User: The target is a DUF2188 domain-containing protein from the Burkholderia cepacia complex.

Target sequence: MDHDSFRVGDHEYRFNAVPLTDGGWTTSIVHIDHGKFPPNEQRVDGSKRFATEDDARAHAEVMAHDLAKRQLDETHE

Starting antibody Fv, with heavy (HC) and light (LC) chains each numbered sequentially: VH: EVQLVESGGGLIQPGGSLRLSCSASEFTVSDYFMTWVRQAPGKGLEWVSIIFIAGLTFYADSVKGRFSISRDDSRNTLYLQMNSLRAEDTAVYYCARLDFTFPFEYFNFDMDIWGQGTMVTVSS VL: QSALTQPPSASGSPGQSVTISCTGTRSDVGDDLNVSWYQQHPGKAPKLIISENSKRPSGVPARFSGSKSGNRASLTVSGLQTEDEADYYCSSFVFDYFKLVFGTGTKVTVL

Every structure and outcome here is a prediction, and none rests on a binding measurement.

What does LC p.Phe98Tyr do in CDR-L3?

Advisor: Predicted affinity is much lower. LC Phe98 rests against the target's Phe50, Asp55, Ala58 and His59 (residues without HC or LC are always the target's). The variant cannot be placed reliably, perhaps because this niche has no room or partner for an added hydroxyl.

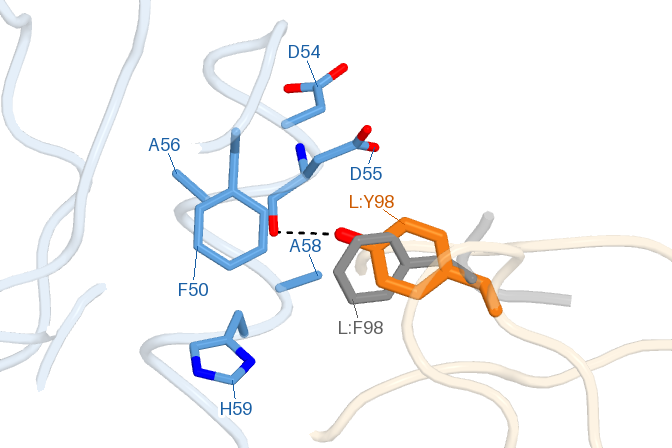
LC p.Phe98Tyr near Phe50, Asp55, Ala58 and His59, with the old side chain gray, the new one orange and target residues blue. Only one of the repeated predictions is pictured each time, with dashes for its possible hydrogen bonds; a bond that most other predictions lack is treated as absent in the text.

User: What about HC p.Ile53Leu and p.Ala54Tyr in CDR-H2, with LC p.Phe98Asn?

Advisor: This ranks far worse than the starting design. Originally, both HC residues hydrogen-bond to Glu61 through their backbones, with HC Ile53 against His65 and HC Ala54 against Phe15. The new arrangement is uncertain. A bulky tyrosine could crowd the loop, or losing the LC ring could be to blame.

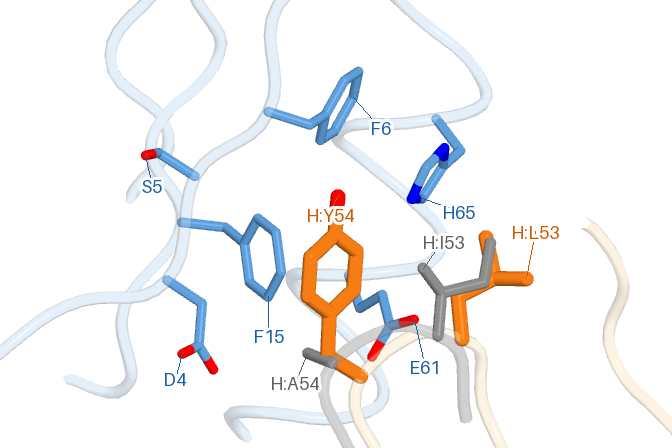
HC p.Ala54Tyr and p.Ile53Leu near Phe15, Glu61 and His65.

User: And HC p.Phe104Met in CDR-H3?

Advisor: Predicted affinity is about the same. Methionine keeps the phenylalanine's contact with Met63 and adds contact and a backbone hydrogen bond with Asp66. The ring appears dispensable, but the additions bring no clear gain, so the starting design stays.

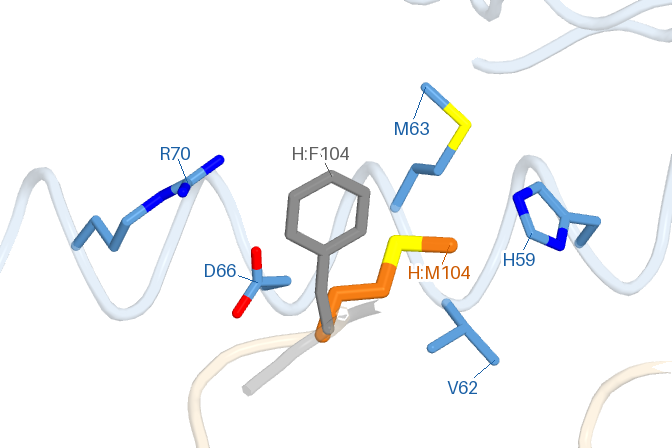
HC p.Phe104Met near Met63 and Asp66.

User: How does HC p.Phe100Gly fare in the same loop?

Advisor: It is expected to be a much weaker binder. HC Phe100 lies across His65, Asp66 and Lys69 on the target's helix. Glycine removes that cover and makes the backbone more flexible, which may be why no dependable binding geometry emerges.

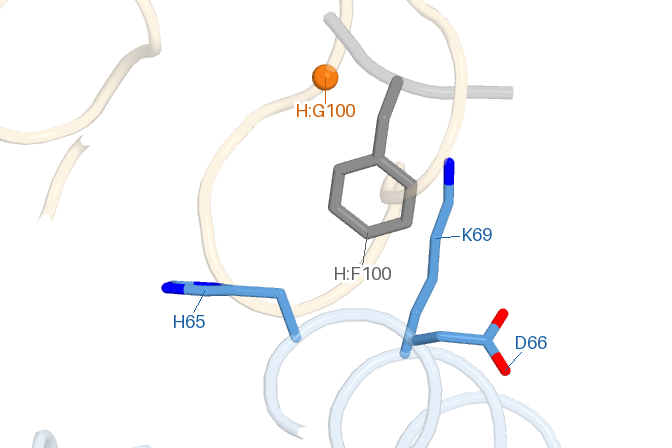
HC p.Phe100Gly overlaid on the earlier design's pose, near His65, Asp66 and Lys69.

User: Suppose HC p.Phe100Ile and p.Phe102Tyr come with LC p.Asp96His?

Advisor: The combination ranks worse. It alters the HC Phe100 ring on the helix and the HC Phe102 ring against Asp66, while LC Asp96 has no stable contact to lose. The variant's placement is unreliable. Branched isoleucine may fit less well than a flat ring, though its effect is not isolated.

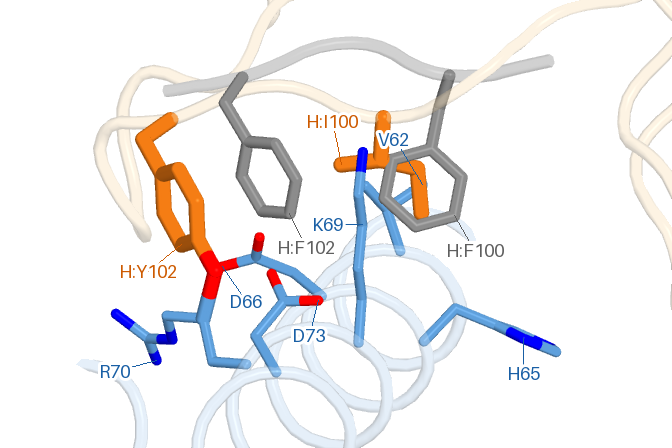
HC p.Phe100Ile and p.Phe102Tyr near His65, Asp66 and Lys69.

User: What happens with HC p.Phe58Leu in CDR-H2?

Advisor: Predicted affinity is lower. HC Phe58 covers the target's Ala58, and with leucine the complex is poorly defined. A broad ring may reach this small side chain more effectively.

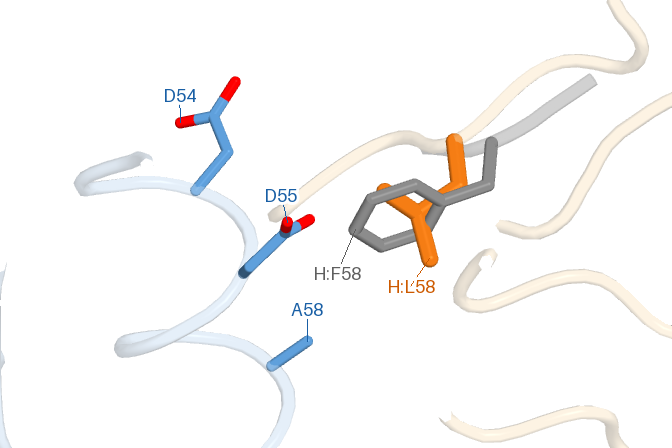
HC p.Phe58Leu near the target's Asp54, Asp55 and Ala58.

User: What of HC p.Phe100His and p.Phe107Ile with LC p.Phe95Pro?

Advisor: They rank about level with the starting design, which remains the best design so far. HC His100 keeps the old ring's contacts, adds Val62, and hydrogen-bonds to the Asp66 backbone and, through its own backbone, to Lys69. HC Ile107 still meets Val62, LC Pro95 gives up a faint touch on His59, and HC Glu105 gains a hydrogen bond to Ser47. In this company, another flat ring seems acceptable at HC 100.

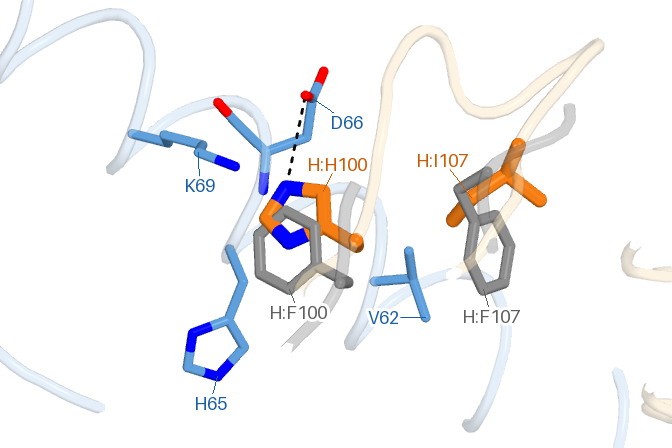
HC p.Phe100His and p.Phe107Ile near Val62, His65, Asp66 and Lys69.

User: Back in CDR-H2, what does HC p.Ala54Pro do?

Advisor: It ranks far worse. Alanine touches Phe15 and makes a backbone hydrogen bond to Glu61. Proline lacks a backbone NH and constrains the loop, so it plausibly disrupts that bond, although the variant's structure is too uncertain to show this.

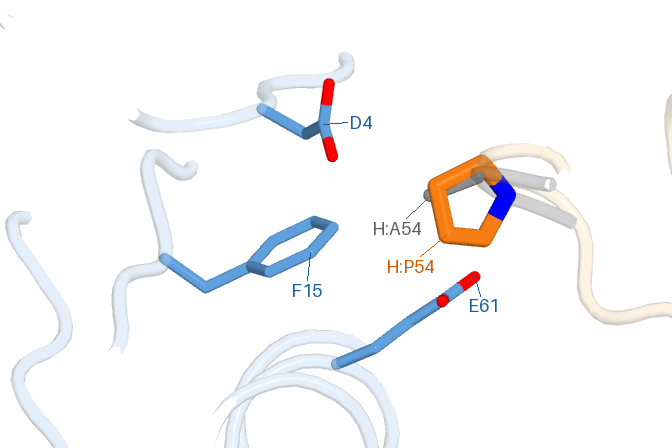
HC p.Ala54Pro overlaid on the earlier design's pose, near Asp4, Phe15 and Glu61.

User: How about HC p.Phe52Leu, p.Leu56Ala and p.Phe104Gly together?

Advisor: Predicted affinity is essentially unchanged, and none is kept. HC Leu52 retains contact with Ala58 and Glu61. HC Ala56 loses Asp54 and Arg57 and only grazes Ala58, while HC Gly104 trades Met63 for a backbone hydrogen bond to Arg70. LC Phe95 and LC Asp96 pick up contacts, but HC Phe100 leaves Lys69 and LC Phe98 leaves Asp55. Gains and losses may cancel.

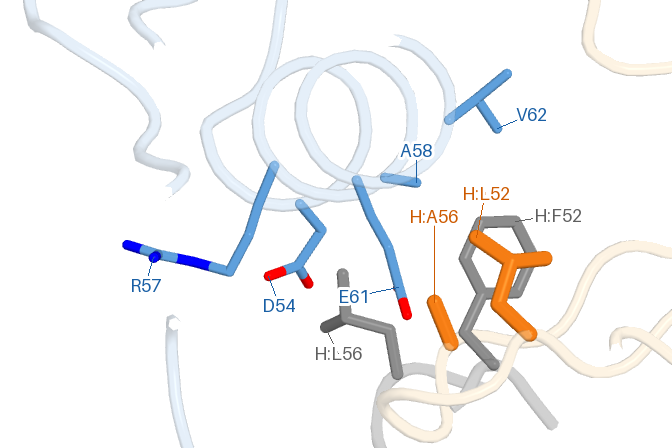
HC p.Phe52Leu and p.Leu56Ala near the target's Asp54, Arg57, Ala58 and Glu61.

User: And HC p.Phe52His alone?

Advisor: A much weaker binder is expected. HC Phe52 sits against Ala58 and Glu61, whereas the histidine variant finds no trustworthy placement. Burying a polar ring beside the alanine's methyl group may be costly.

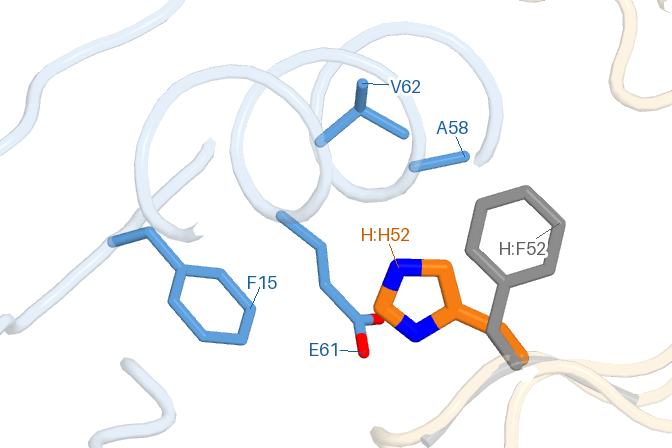
HC p.Phe52His overlaid on the earlier design's pose, near Ala58, Glu61 and Val62.

User: And HC p.Phe52Leu alone?

Advisor: Predicted affinity is higher, making this the best design so far. Leucine meets Ala58 and Glu61 as before, while HC Phe58 gains contact with Asp54 and LC Phe98 exchanges Asp55 for Val62. A smaller side chain that stays nonpolar may let its neighbors settle more closely.

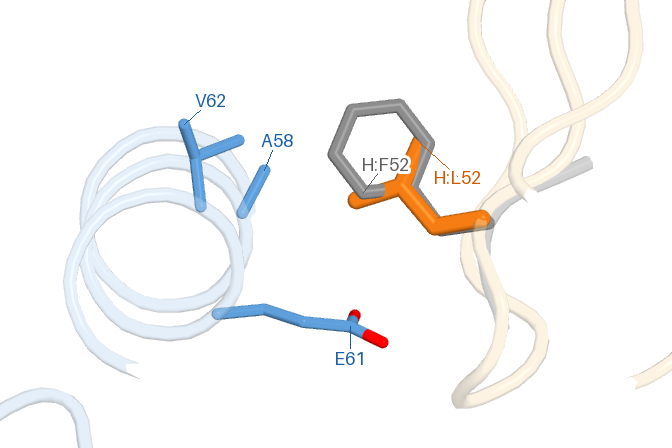
HC p.Phe52Leu near Ala58, Glu61 and Val62.

User: On that background, what does HC p.Ala54Ser do?

Advisor: It ranks better and is carried forward. Serine keeps the backbone hydrogen bond to Glu61 and adds one from its hydroxyl, while touching His3 instead of Phe15. A small hydrogen-bond donor seems well matched to the glutamate's carboxylate.

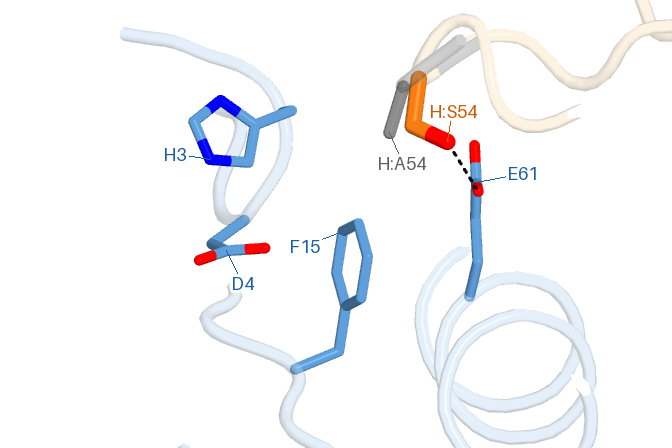
HC p.Ala54Ser near His3, Phe15 and Glu61.

User: What follows from HC p.Phe33Tyr in CDR-H1, with HC p.Ser54Gly and p.Leu56Thr?

Advisor: Predicted affinity is far lower than for the best design so far. The substitutions add a hydroxyl to the ring against Glu61 and Val62, remove the serine hydroxyl that bonds to Glu61, and shorten the side chain spanning Asp54, Arg57 and Ala58. Any could matter, and the new contacts cannot be established.

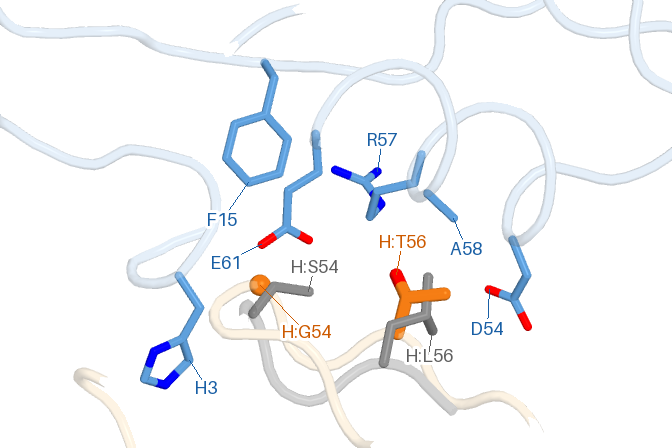
HC p.Ser54Gly and p.Leu56Thr near the target's Asp54, Arg57, Ala58 and Glu61.

User: What about HC p.Phe107Ile with LC p.Phe95Glu and p.Asp96Glu?

Advisor: This is expected to be a stronger binder, and all three are kept. In the design it replaces, LC Phe95 contacts Lys48, Phe50 and His59, and LC Asp96 forms a salt bridge with Lys48. Now LC Glu95 makes that bridge, LC Glu96 just brushes Asp55, and HC Ile107 preserves contact with His59 and Val62. Backbone hydrogen bonds appear from HC Glu105 to Lys48 and from LC Tyr97 to Asp55. Better pairing around the lysine may help, but the credit cannot be divided.

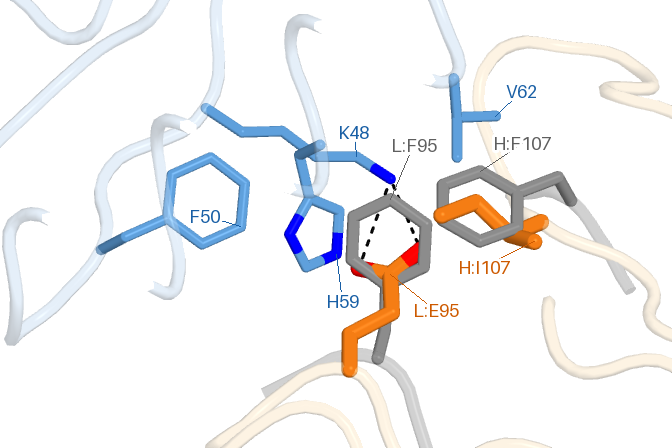
LC p.Phe95Glu and HC p.Phe107Ile near Lys48, Phe50, His59 and Val62.

User: How does HC p.Glu105Thr in CDR-H3 compare?

Advisor: It ranks worse than the best design so far. The backbone hydrogen bond to Lys48 survives, but the glutamate's bond to Ser47 is lost. Threonine is probably too short to reach, and it also removes a negative charge near the lysine.

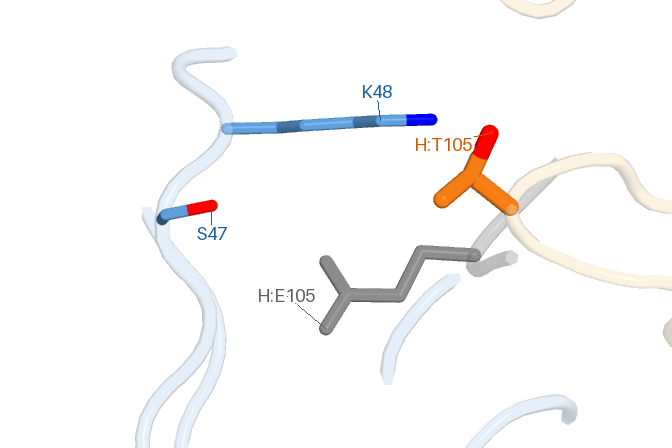
HC p.Glu105Thr near Ser47 and Lys48.

User: And HC p.Phe104Gly and p.Tyr106Asp with LC p.Tyr97Gly?

Advisor: Predicted affinity is higher, so this becomes the best design so far. HC Asp106 forms a salt bridge with Lys48, where tyrosine only leaned against it. HC 104 has no lasting contact before or after, and LC Gly97 keeps the backbone bond to Asp55. HC Phe100 regains Lys69, and HC Glu105 reaches Gly46 and the Ser47 backbone. The charge pair is a plausible contributor, though the glycines may also help the loops adjust.

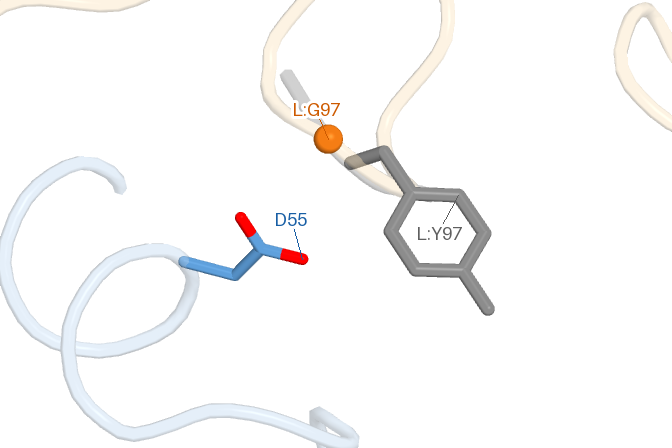
LC p.Tyr97Gly beside Asp55.

User: What do HC p.Ile53Thr, p.Asp106Gln and p.Ile107Val do?

Advisor: Together they give what is expected to be a weaker binder. HC Thr53 replaces nonpolar contact at His65 with hydrogen bonds to His65 and Glu61. However, neutral HC Gln106 loses the Lys48 salt bridge, smaller HC Val107 loses His59, and HC Phe100 slips off Lys69. The new bonds, and a contact between LC Phe98 and Val62, apparently do not compensate.

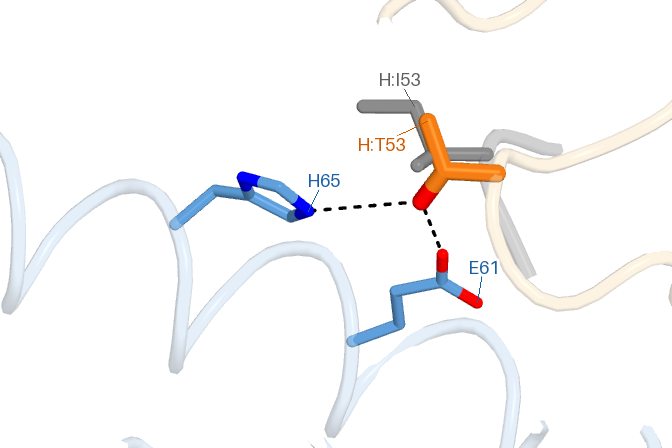
HC p.Ile53Thr near Glu61 and His65.

User: What about HC p.Phe33His with LC p.Glu95Tyr and p.Gly97Asn?

Advisor: This ranks far worse and is set aside. HC His33 hardly reaches Glu61 and Val62, which phenylalanine covers. LC Tyr95 rests on Phe50 and His59 but gives up the Lys48 salt bridge, while LC Asn97 keeps the backbone bond to Asp55. HC Phe109 gains Val62, yet HC Glu105 loses its backbone bond to Lys48. Losses at both the helix and the lysine probably contribute.

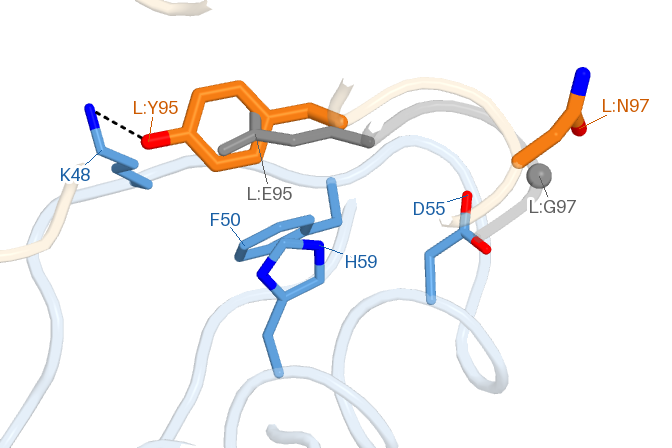
LC p.Glu95Tyr and p.Gly97Asn near Lys48, Phe50, Asp55 and His59.

User: Which design is best overall?

Advisor: The one carrying HC p.Phe52Leu, p.Ala54Ser, p.Phe104Gly, p.Tyr106Asp and p.Phe107Ile, with LC p.Phe95Glu, p.Asp96Glu and p.Tyr97Gly. Its predicted affinity is far higher than the starting design's, and its interface is modelled with confidence.

Its sequence is: VH: EVQLVESGGGLIQPGGSLRLSCSASEFTVSDYFMTWVRQAPGKGLEWVSIILISGLTFYADSVKGRFSISRDDSRNTLYLQMNSLRAEDTAVYYCARLDFTFPGEDINFDMDIWGQGTMVTVSS VL: QSALTQPPSASGSPGQSVTISCTGTRSDVGDDLNVSWYQQHPGKAPKLIISENSKRPSGVPARFSGSKSGNRASLTVSGLQTEDEADYYCSSFVEEGFKLVFGTGTKVTVL

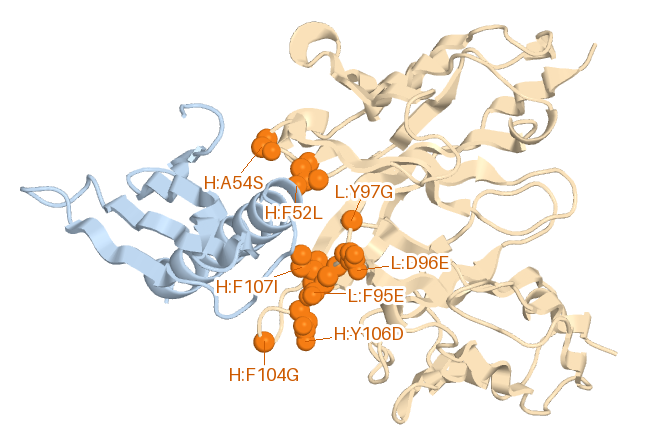
The whole final complex, with the target pale blue, the binder pale orange and side chains that differ from the start as orange spheres.

User: What does this target want from a binder?

Advisor: The predictions favor nonpolar cover along the helix from Asp54 to Lys69. HC Phe33, HC Leu52, HC Phe58 and LC Phe98 cover the stretch around Ala58, Glu61 and Val62, helped by HC Leu56 and HC Ile107. HC Phe100 and HC Phe102 extend that cover toward His65 and Asp66, and a flat ring appears to suit HC 100.

They also favor specific polar partners. Glu61 takes backbone hydrogen bonds from HC Ile53 and HC Ser54, plus the small serine's hydroxyl, and Asp55 bonds to the backbone of LC 97. Acidic side chains suit the Gly46 to Lys48 loop, where HC Glu105 reaches Ser47 and both HC Asp106 and LC Glu95 pair with Lys48. HC Asp99 pairs with Lys69. Neither HC 104 nor LC 97 seems to need a large side chain.

The single substitutions to avoid are tyrosine at LC 98, histidine at HC 52, proline at HC 54, leucine at HC 58, glycine at HC 100 and threonine at HC 105. On the less direct evidence of combined substitutions, the predictions also disfavor making HC 33 more polar or removing the acids that pair with Lys48.